Designing a minibinder against the gliding motility lipoprotein GldH

The binder covers a surface of GldH, from Bacteroidota, where loops and neighbouring strands present hydrophobic side chains alongside two aspartates. The structures and binding changes described here are a model's predictions for each variant, not measurements.

Target sequence: MRIFYHFIHIILFTIVFHSCDPDRVYEKNIRIPDGIWERNNPIRFEVIIQDTISPHNLYINIRNTGLYPVSNLYLFITTTAPSGHSVKDTVEIILADERGKWLGKGLGDIWDLQKLYKQNVRFAQKGMYVFEYEQAMRIEKLPFILDAGLRIEKSR

Starting binder, 65 residues: MNPKWAFFEYLKEKYKDKKILRKLVSMAGAYEPISDDESKFILYDEKGNEKLVFRFKDGKFTLEK

Predicted starting complex, target first:
Amino acid sequence: MRIFYHFIHIILFTIVFHSCDPDRVYEKNIRIPDGIWERNNPIRFEVIIQDTISPHNLYINIRNTGLYPVSNLYLFITTTAPSGHSVKDTVEIILADERGKWLGKGLGDIWDLQKLYKQNVRFAQKGMYVFEYEQAMRIEKLPFILDAGLRIEKSR
Amino acid sequence: MNPKWAFFEYLKEKYKDKKILRKLVSMAGAYEPISDDESKFILYDEKGNEKLVFRFKDGKFTLEK
Repeated sequence: MRIFYHFIHIILFTIVFHSCDPDRVYEKNIRIPDGIWERNNPIRFEVIIQDTISPHNLYINIRNTGLYPVSNLYLFITTTAPSGHSVKDTVEIILADERGKWLGKGLGDIWDLQKLYKQNVRFAQKGMYVFEYEQAMRIEKLPFILDAGLRIEKSR
Repeated sequence: MNPKWAFFEYLKEKYKDKKILRKLVSMAGAYEPISDDESKFILYDEKGNEKLVFRFKDGKFTLEK
């Protein structure tokens, strides 16, 4: 009597460890409505902060086309803490160097730039922080900015 | 005058339908200088093909393609 042992091929399932981003607290990019950023149309980010001990880095994301007409972007950034206290900053983002070369990462003539906005910030309060971006180019209709975004990560 | 500013003004005048204008300003695009008085403005479709090409020469825009 012959007993056949079928070798069950154990498929070694290679567990591909996906790169985790354990320090990311928040990241969101918002599409500029209709591709034209109007002066009175702020972009709003709502961020829940639970960690009041760790330092954080805050980044501004900008995505522009190669037809954006100048090398810089001014933003007003208003940050409102859970208490309702607000601070308004004016920020200049350099998108291109002096020769007109885009500084961001290019893909298909769209350029992604991530600028460090604040370094080693500790949030004093738990709760919702609101960040609002206004384009501050003193132009009613700003074209060729596709997205603007906020990234917050732990510094370590 | 910065030709890139002039290009946006030209698009607003040429494409008075705001739906078309909004689409054009949302497309991937490239500026290609040729000489002091000549340049190209290229708009790409989602596949990366040149969908529209404008030539700027002697202070005027023309649609090449």

The binder's first helix lies against target Leu67, Pro69, Pro143 and Phe144, its second helix meets target Asp34 to Ile36, and its strands reach target Gly66, Leu67 and Asp109. Each variant is made from and compared with the baseline, the best design so far.

F8Y+G29I+A30V alters binder Phe8, which rests on target Ile36 and Pro143, Gly29, whose backbone hydrogen-bonds to that of target Gly66, and Ala30, which grazes target Leu67 and Asp109. Predicted affinity falls sharply. The model cannot place the binder reliably, possibly because two branched side chains crowd a strand that runs close to the target.

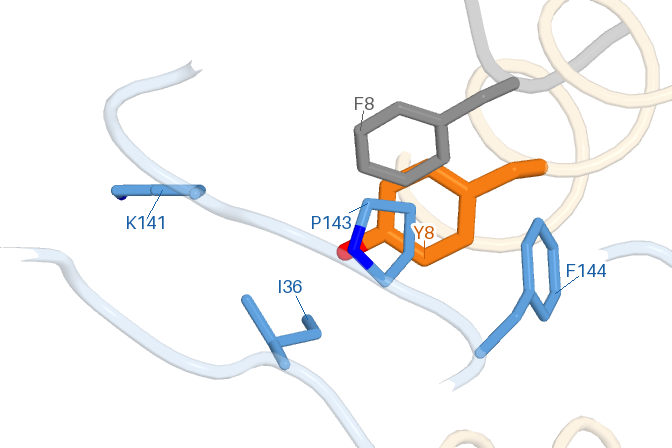
F8Y, with the old side chain in gray, the new one in orange, and target Ile36, Lys141, Pro143 and Phe144 in blue. Only one of the repeated predictions is pictured each time, with dashes for its possible hydrogen bonds; the text follows the consensus of the predictions, so the two can differ.

F8I+R22T+G29A changes binder Phe8 and Gly29 along with Arg22, the salt-bridge partner of target Asp34. The variant comes out behind in the prediction. Ile8 contacts target Pro69, Pro143 and Phe144 but leaves Ile36, while Ala29 keeps the backbone bond and touches target Leu67. Thr22 hydrogen-bonds to the backbone of Asp34, which may not make up for the missing charge pair.

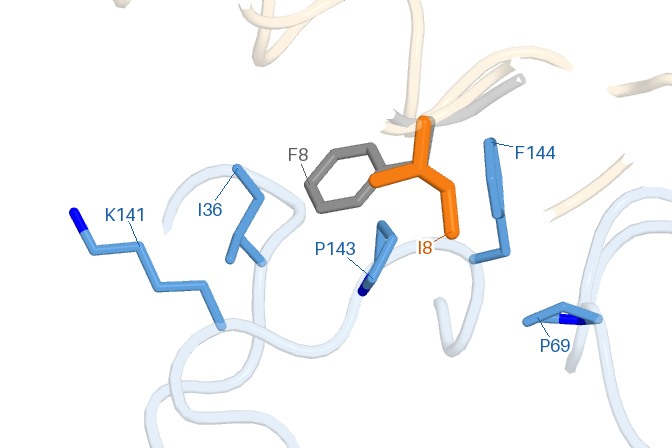
F8I among target Ile36, Pro69, Pro143 and Phe144.

F8I+R22D+V25F replaces binder Phe8, Arg22 and Val25, the last nestled against target Gly35, Ile36 and Phe144. The predicted loss is large. Ile8 sits as in the previous variant and Phe25 meets target Ile36, Pro143 and Phe144, but Asp22 puts a negative charge beside target Asp34. Repulsion is a likely contributor, though the bulk of Phe25 may also matter.

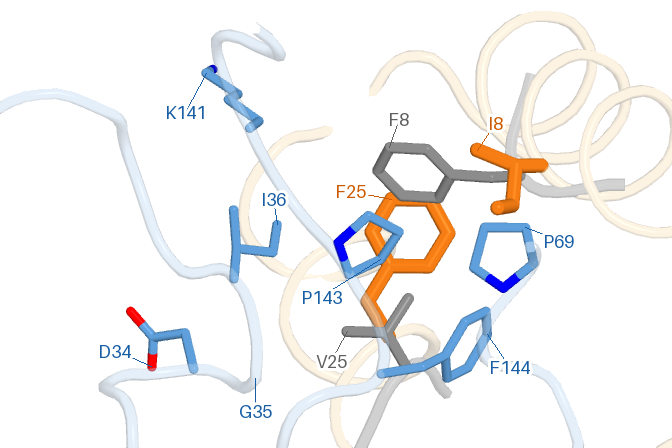
V25F and F8I with target Asp34, Ile36, Pro69, Pro143 and Phe144.

W5I+G29I pairs the strand mutation with a change at binder Trp5, whose ring spans target Pro69, Val70 and Ile139. It comes out far behind in the prediction, with no dependable placement. Isoleucine probably cannot cover what the indole does, and crowding at position 29 is again plausible.

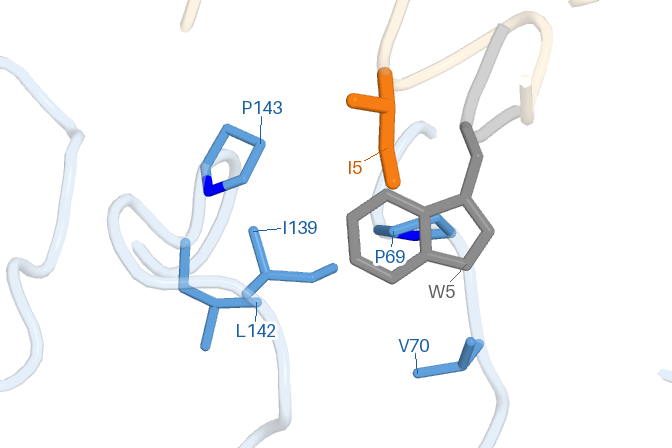
W5I beside target Pro69, Val70 and Ile139.

In K4W+S26I, the binder gives up Lys4, which lies along target Pro69, and Ser26, which skims target Asp34, Gly35 and Leu146. Predicted affinity drops steeply. The binding geometry becomes uncertain, so contacts offer no explanation, although either larger side chain could be hard to accommodate.

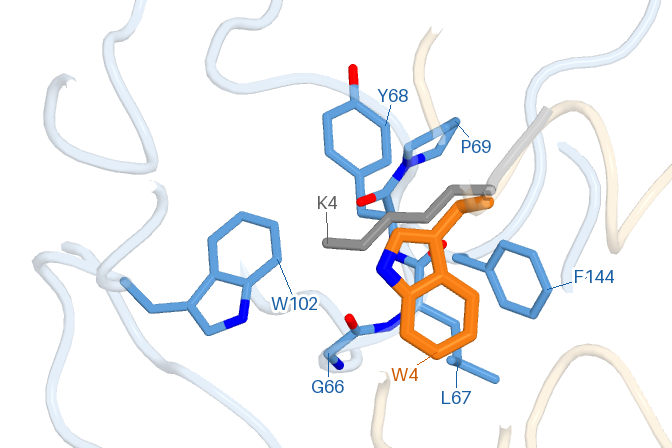
K4W laid onto the earlier design's pose, near target Leu67, Tyr68, Pro69 and Trp102.

A28R+S39P+R55K changes binder Ala28, seated against target Ile110, plus Ser39 and Arg55, neither in regular contact with the target. The result is a large predicted loss and an ill-defined complex. Arginine may be too long and polar for the alanine's place, and proline could disrupt the binder's second strand.

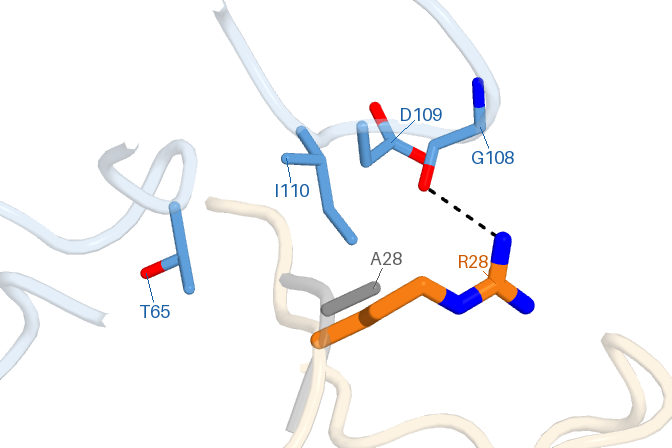
A28R near target Thr65, Gly108, Asp109 and Ile110.

F8A+S26I revisits binder Phe8, over target Ile36 and Pro143, and the lightly engaged Ser26. Predicted affinity falls a long way, and the model finds no convincing arrangement. Removing the ring probably leaves a hydrophobic gap, but S26I has now appeared in two such variants and may share responsibility.

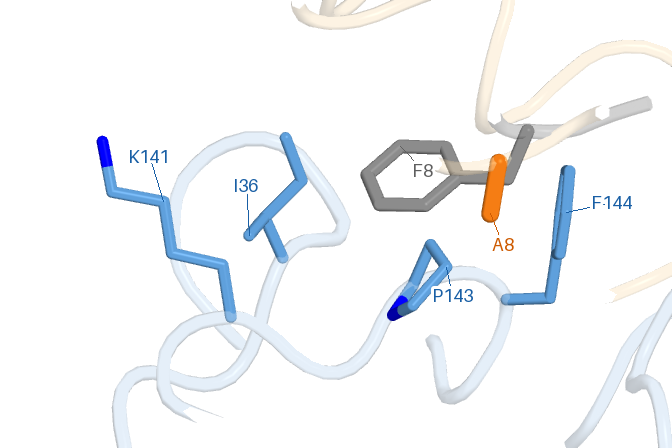
F8A with target Ile36, Lys141, Pro143 and Phe144.

K4Y+A28N+L43Q replaces binder Lys4, Ala28 and Leu43, which touch target Pro69, Ile110 and Leu67 respectively. The prediction puts it far behind the baseline and leaves its position unresolved. Polar amides may be poor partners for the target's isoleucine and leucine, though their effect cannot be separated from the tyrosine's.

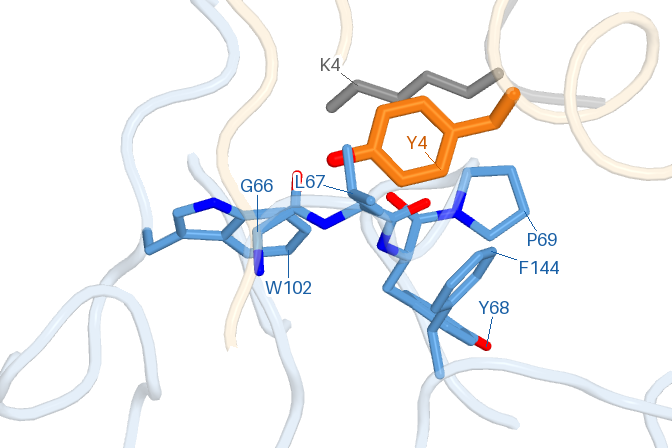
K4Y laid onto the earlier design's pose, with target Gly66 to Pro69 and Trp102.

K4V+F7E+L11A lies wholly in the binder's first helix, where Lys4 meets target Pro69, Phe7 covers target Leu67 and Phe144, and Leu11 brushes that same Phe144. A large predicted loss follows, without a trustworthy binding mode. Burying glutamate against nonpolar residues would be costly, and the other mutations might unsettle the helix or its packing.

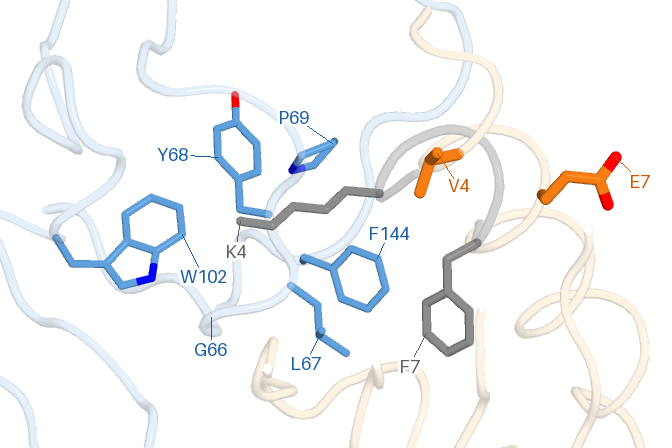
K4V and F7E laid onto the earlier design's pose, beside target Leu67, Pro69 and Phe144.

A30K+L52F changes binder Ala30, at the fringe of target Leu67 and Asp109, and Leu52, which has no lasting target contact. Predicted affinity rises, and both mutations enter the baseline. Lys30 still only grazes those residues and Phe52 stays off the interface, but binder Lys4 now reaches target Leu67 and hydrogen-bonds to the backbone of target Tyr68. The benefit may be indirect, through a small adjustment in how the binder sits.

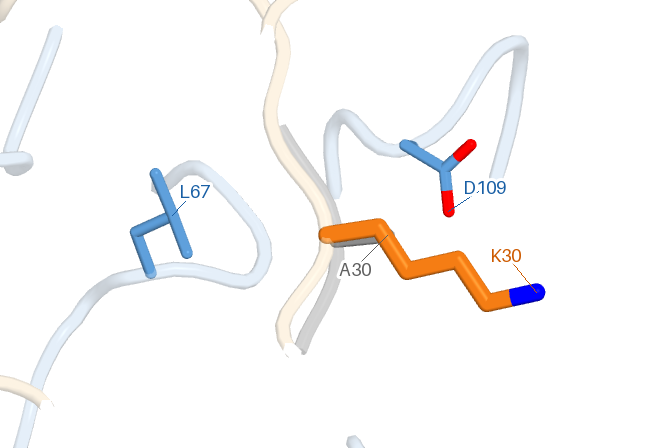
A30K next to target Leu67 and Asp109.

F8Y+L24F+Y44K alters binder Phe8, now against target Ile36, Lys141 and Pro143, Leu24, just within reach of target Phe144, and Tyr44, which leans on target Asp109. This variant comes out ahead in the prediction and becomes the baseline. Lys44 forms a salt bridge with Asp109, the likeliest source of the gain, since Tyr8 retains only Pro143 and Phe24 remains peripheral. Tyrosine's acceptance here suggests that the first variant suffered from its strand mutations.

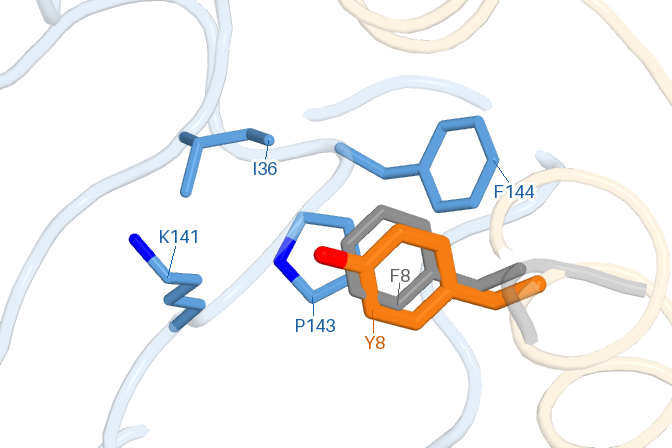
F8Y with target Ile36, Lys141, Pro143 and Phe144.

G29L+K44D substitutes binder Gly29, bonded to target Gly66, and Lys44, paired with target Asp109. The predicted loss is large, and no clear pose emerges. Leucine may hold the two backbones apart, while aspartate would face a like charge.

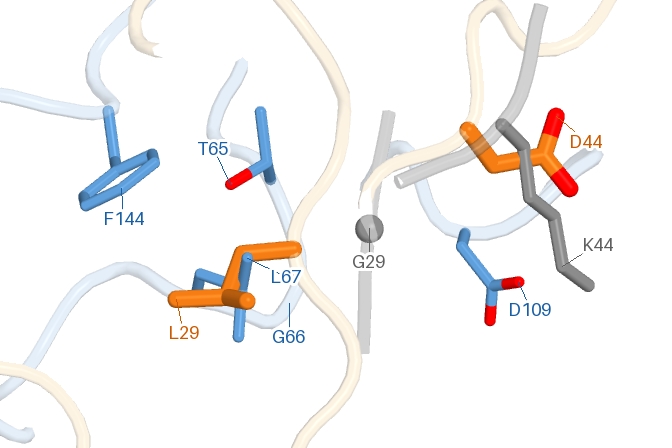
G29L and K44D laid onto the earlier design's pose, with target Gly66, Leu67 and Asp109.

N2D+M27F changes two binder loop residues: Asn2, hydrogen-bonded to the backbone of target Pro69, and Met27, in glancing contact with target Thr65. Predicted affinity falls sharply. Asp2 only brushes Pro69, and Phe27 makes no more contact than methionine did. Aspartate cannot donate a side-chain hydrogen bond to a carbonyl as asparagine can, which may explain part of the loss.

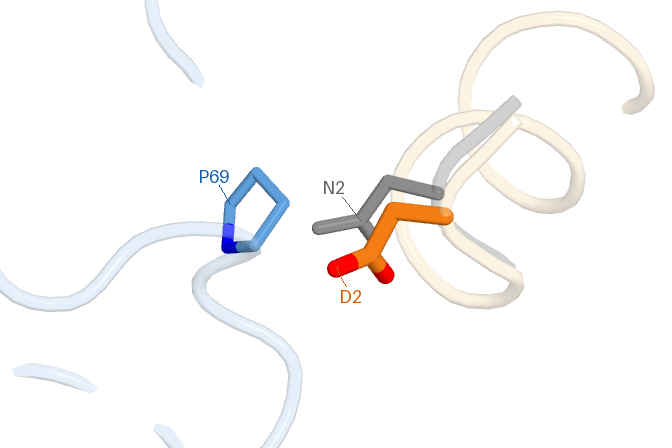
N2D beside target Pro69.

K4V+F7Y replaces binder Lys4, which in this baseline bonds to the backbone of target Gly66 and lies across target Leu67 and Pro69, and Phe7, also on Leu67. It comes out far behind in the prediction. The binder adopts a different pose, with Val4 against target Pro69, Ile139 and Pro143, and Tyr7 scarcely reaching Pro69. Lysine's flexible chain and hydrogen-bonding tip may help locate the helix, consistent with the losses in every variant that replaces it.

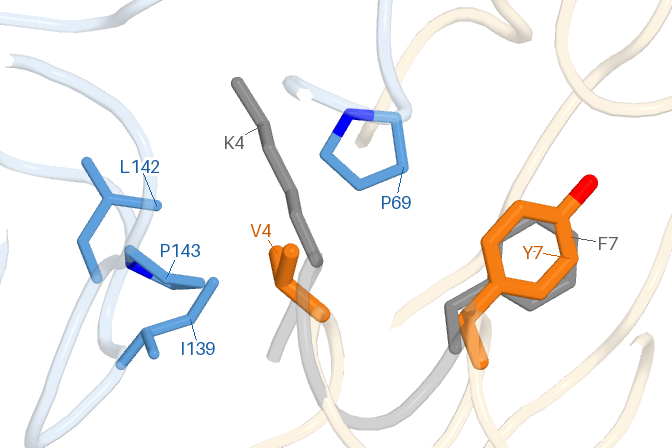
K4V and F7Y, with the old binder laid onto the new pose, near target Pro69, Ile139 and Pro143.

V25G+K44L changes binder Val25, now set among target Gly35, Ile36, Pro143 and Phe144, and the salt-bridging Lys44. The outcome is a large predicted loss. Gly25 makes only faint contact, Leu44 touches target Asp109 without a charge pair, and binder Lys4 and Phe7 come away from target Leu67. Lost hydrophobic filling and lost electrostatic attraction probably both contribute.

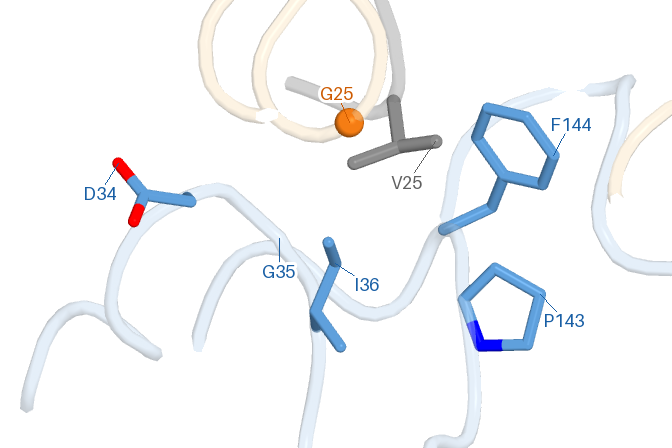
V25G among target Asp34, Gly35, Ile36, Pro143 and Phe144.

L21F+Y31M+L63Q alters binder Tyr31, which skirts target Gly66 and Leu67, along with Leu21 and Leu63, neither consistently touching the target. There is a predicted gain, and all three mutations are kept. Phe21 reaches target Ile36, Met31 grazes Leu67, and Gln63 stays out of contact. Binder Phe41 also settles against Leu67, although Trp5 leaves target Val70. Added hydrophobic coverage of Ile36 is a plausible cause, but no variant isolates it.

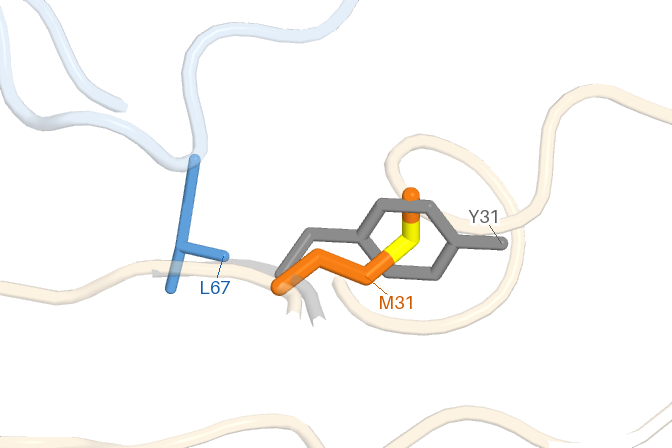
Y31M beside target Leu67.

This is the best design overall, far ahead of the start in the prediction, and it carries F8Y+L21F+L24F+A30K+Y31M+Y44K+L52F+L63Q.

Final sequence: MNPKWAFYEYLKEKYKDKKIFRKFVSMAGKMEPISDDESKFILKDEKGNEKFVFRFKDGKFTQEK

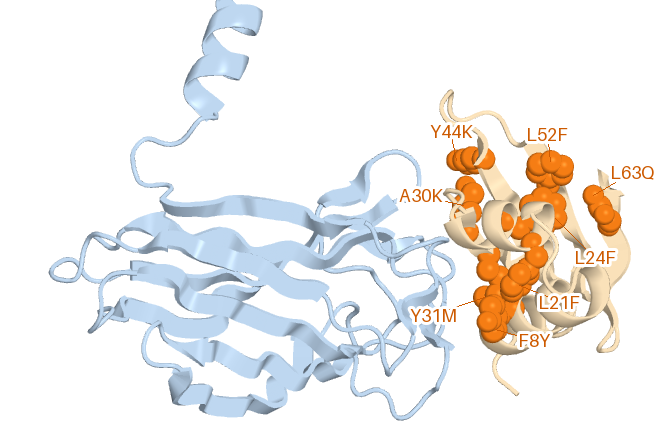
The whole final complex, with the target in pale blue, the binder in pale orange, and side chains that differ from the start as orange spheres.

Because mutations always came in groups, what GldH wants at each position is inferred. The predictions favor hydrophobic coverage from the binder's helices: Trp5 over target Pro69, Ile139 and Pro143, Phe7 on target Leu67, an aromatic residue at position 8 against target Pro143, and Phe21 and Val25 around target Ile36. Binder Phe41 adds to the cover on Leu67. They also favor positive charges opposite the target's aspartates, with binder Arg22 facing Asp34 and binder Lys44 facing Asp109, which binder Lys30 also contacts in the final design.

Along the target backbone from Gly66 to Pro69, the predictions favor keeping the hydrogen bonds of binder Asn2, Lys4 and Gly29, with a small Ala28 nearby against target Ile110. They disfavor designs with bulky residues at binder positions 28 or 29, acidic residues at 2, 7, 22 or 44, isoleucine at 26, a replacement for Lys4, or smaller side chains at 5, 8 or 25.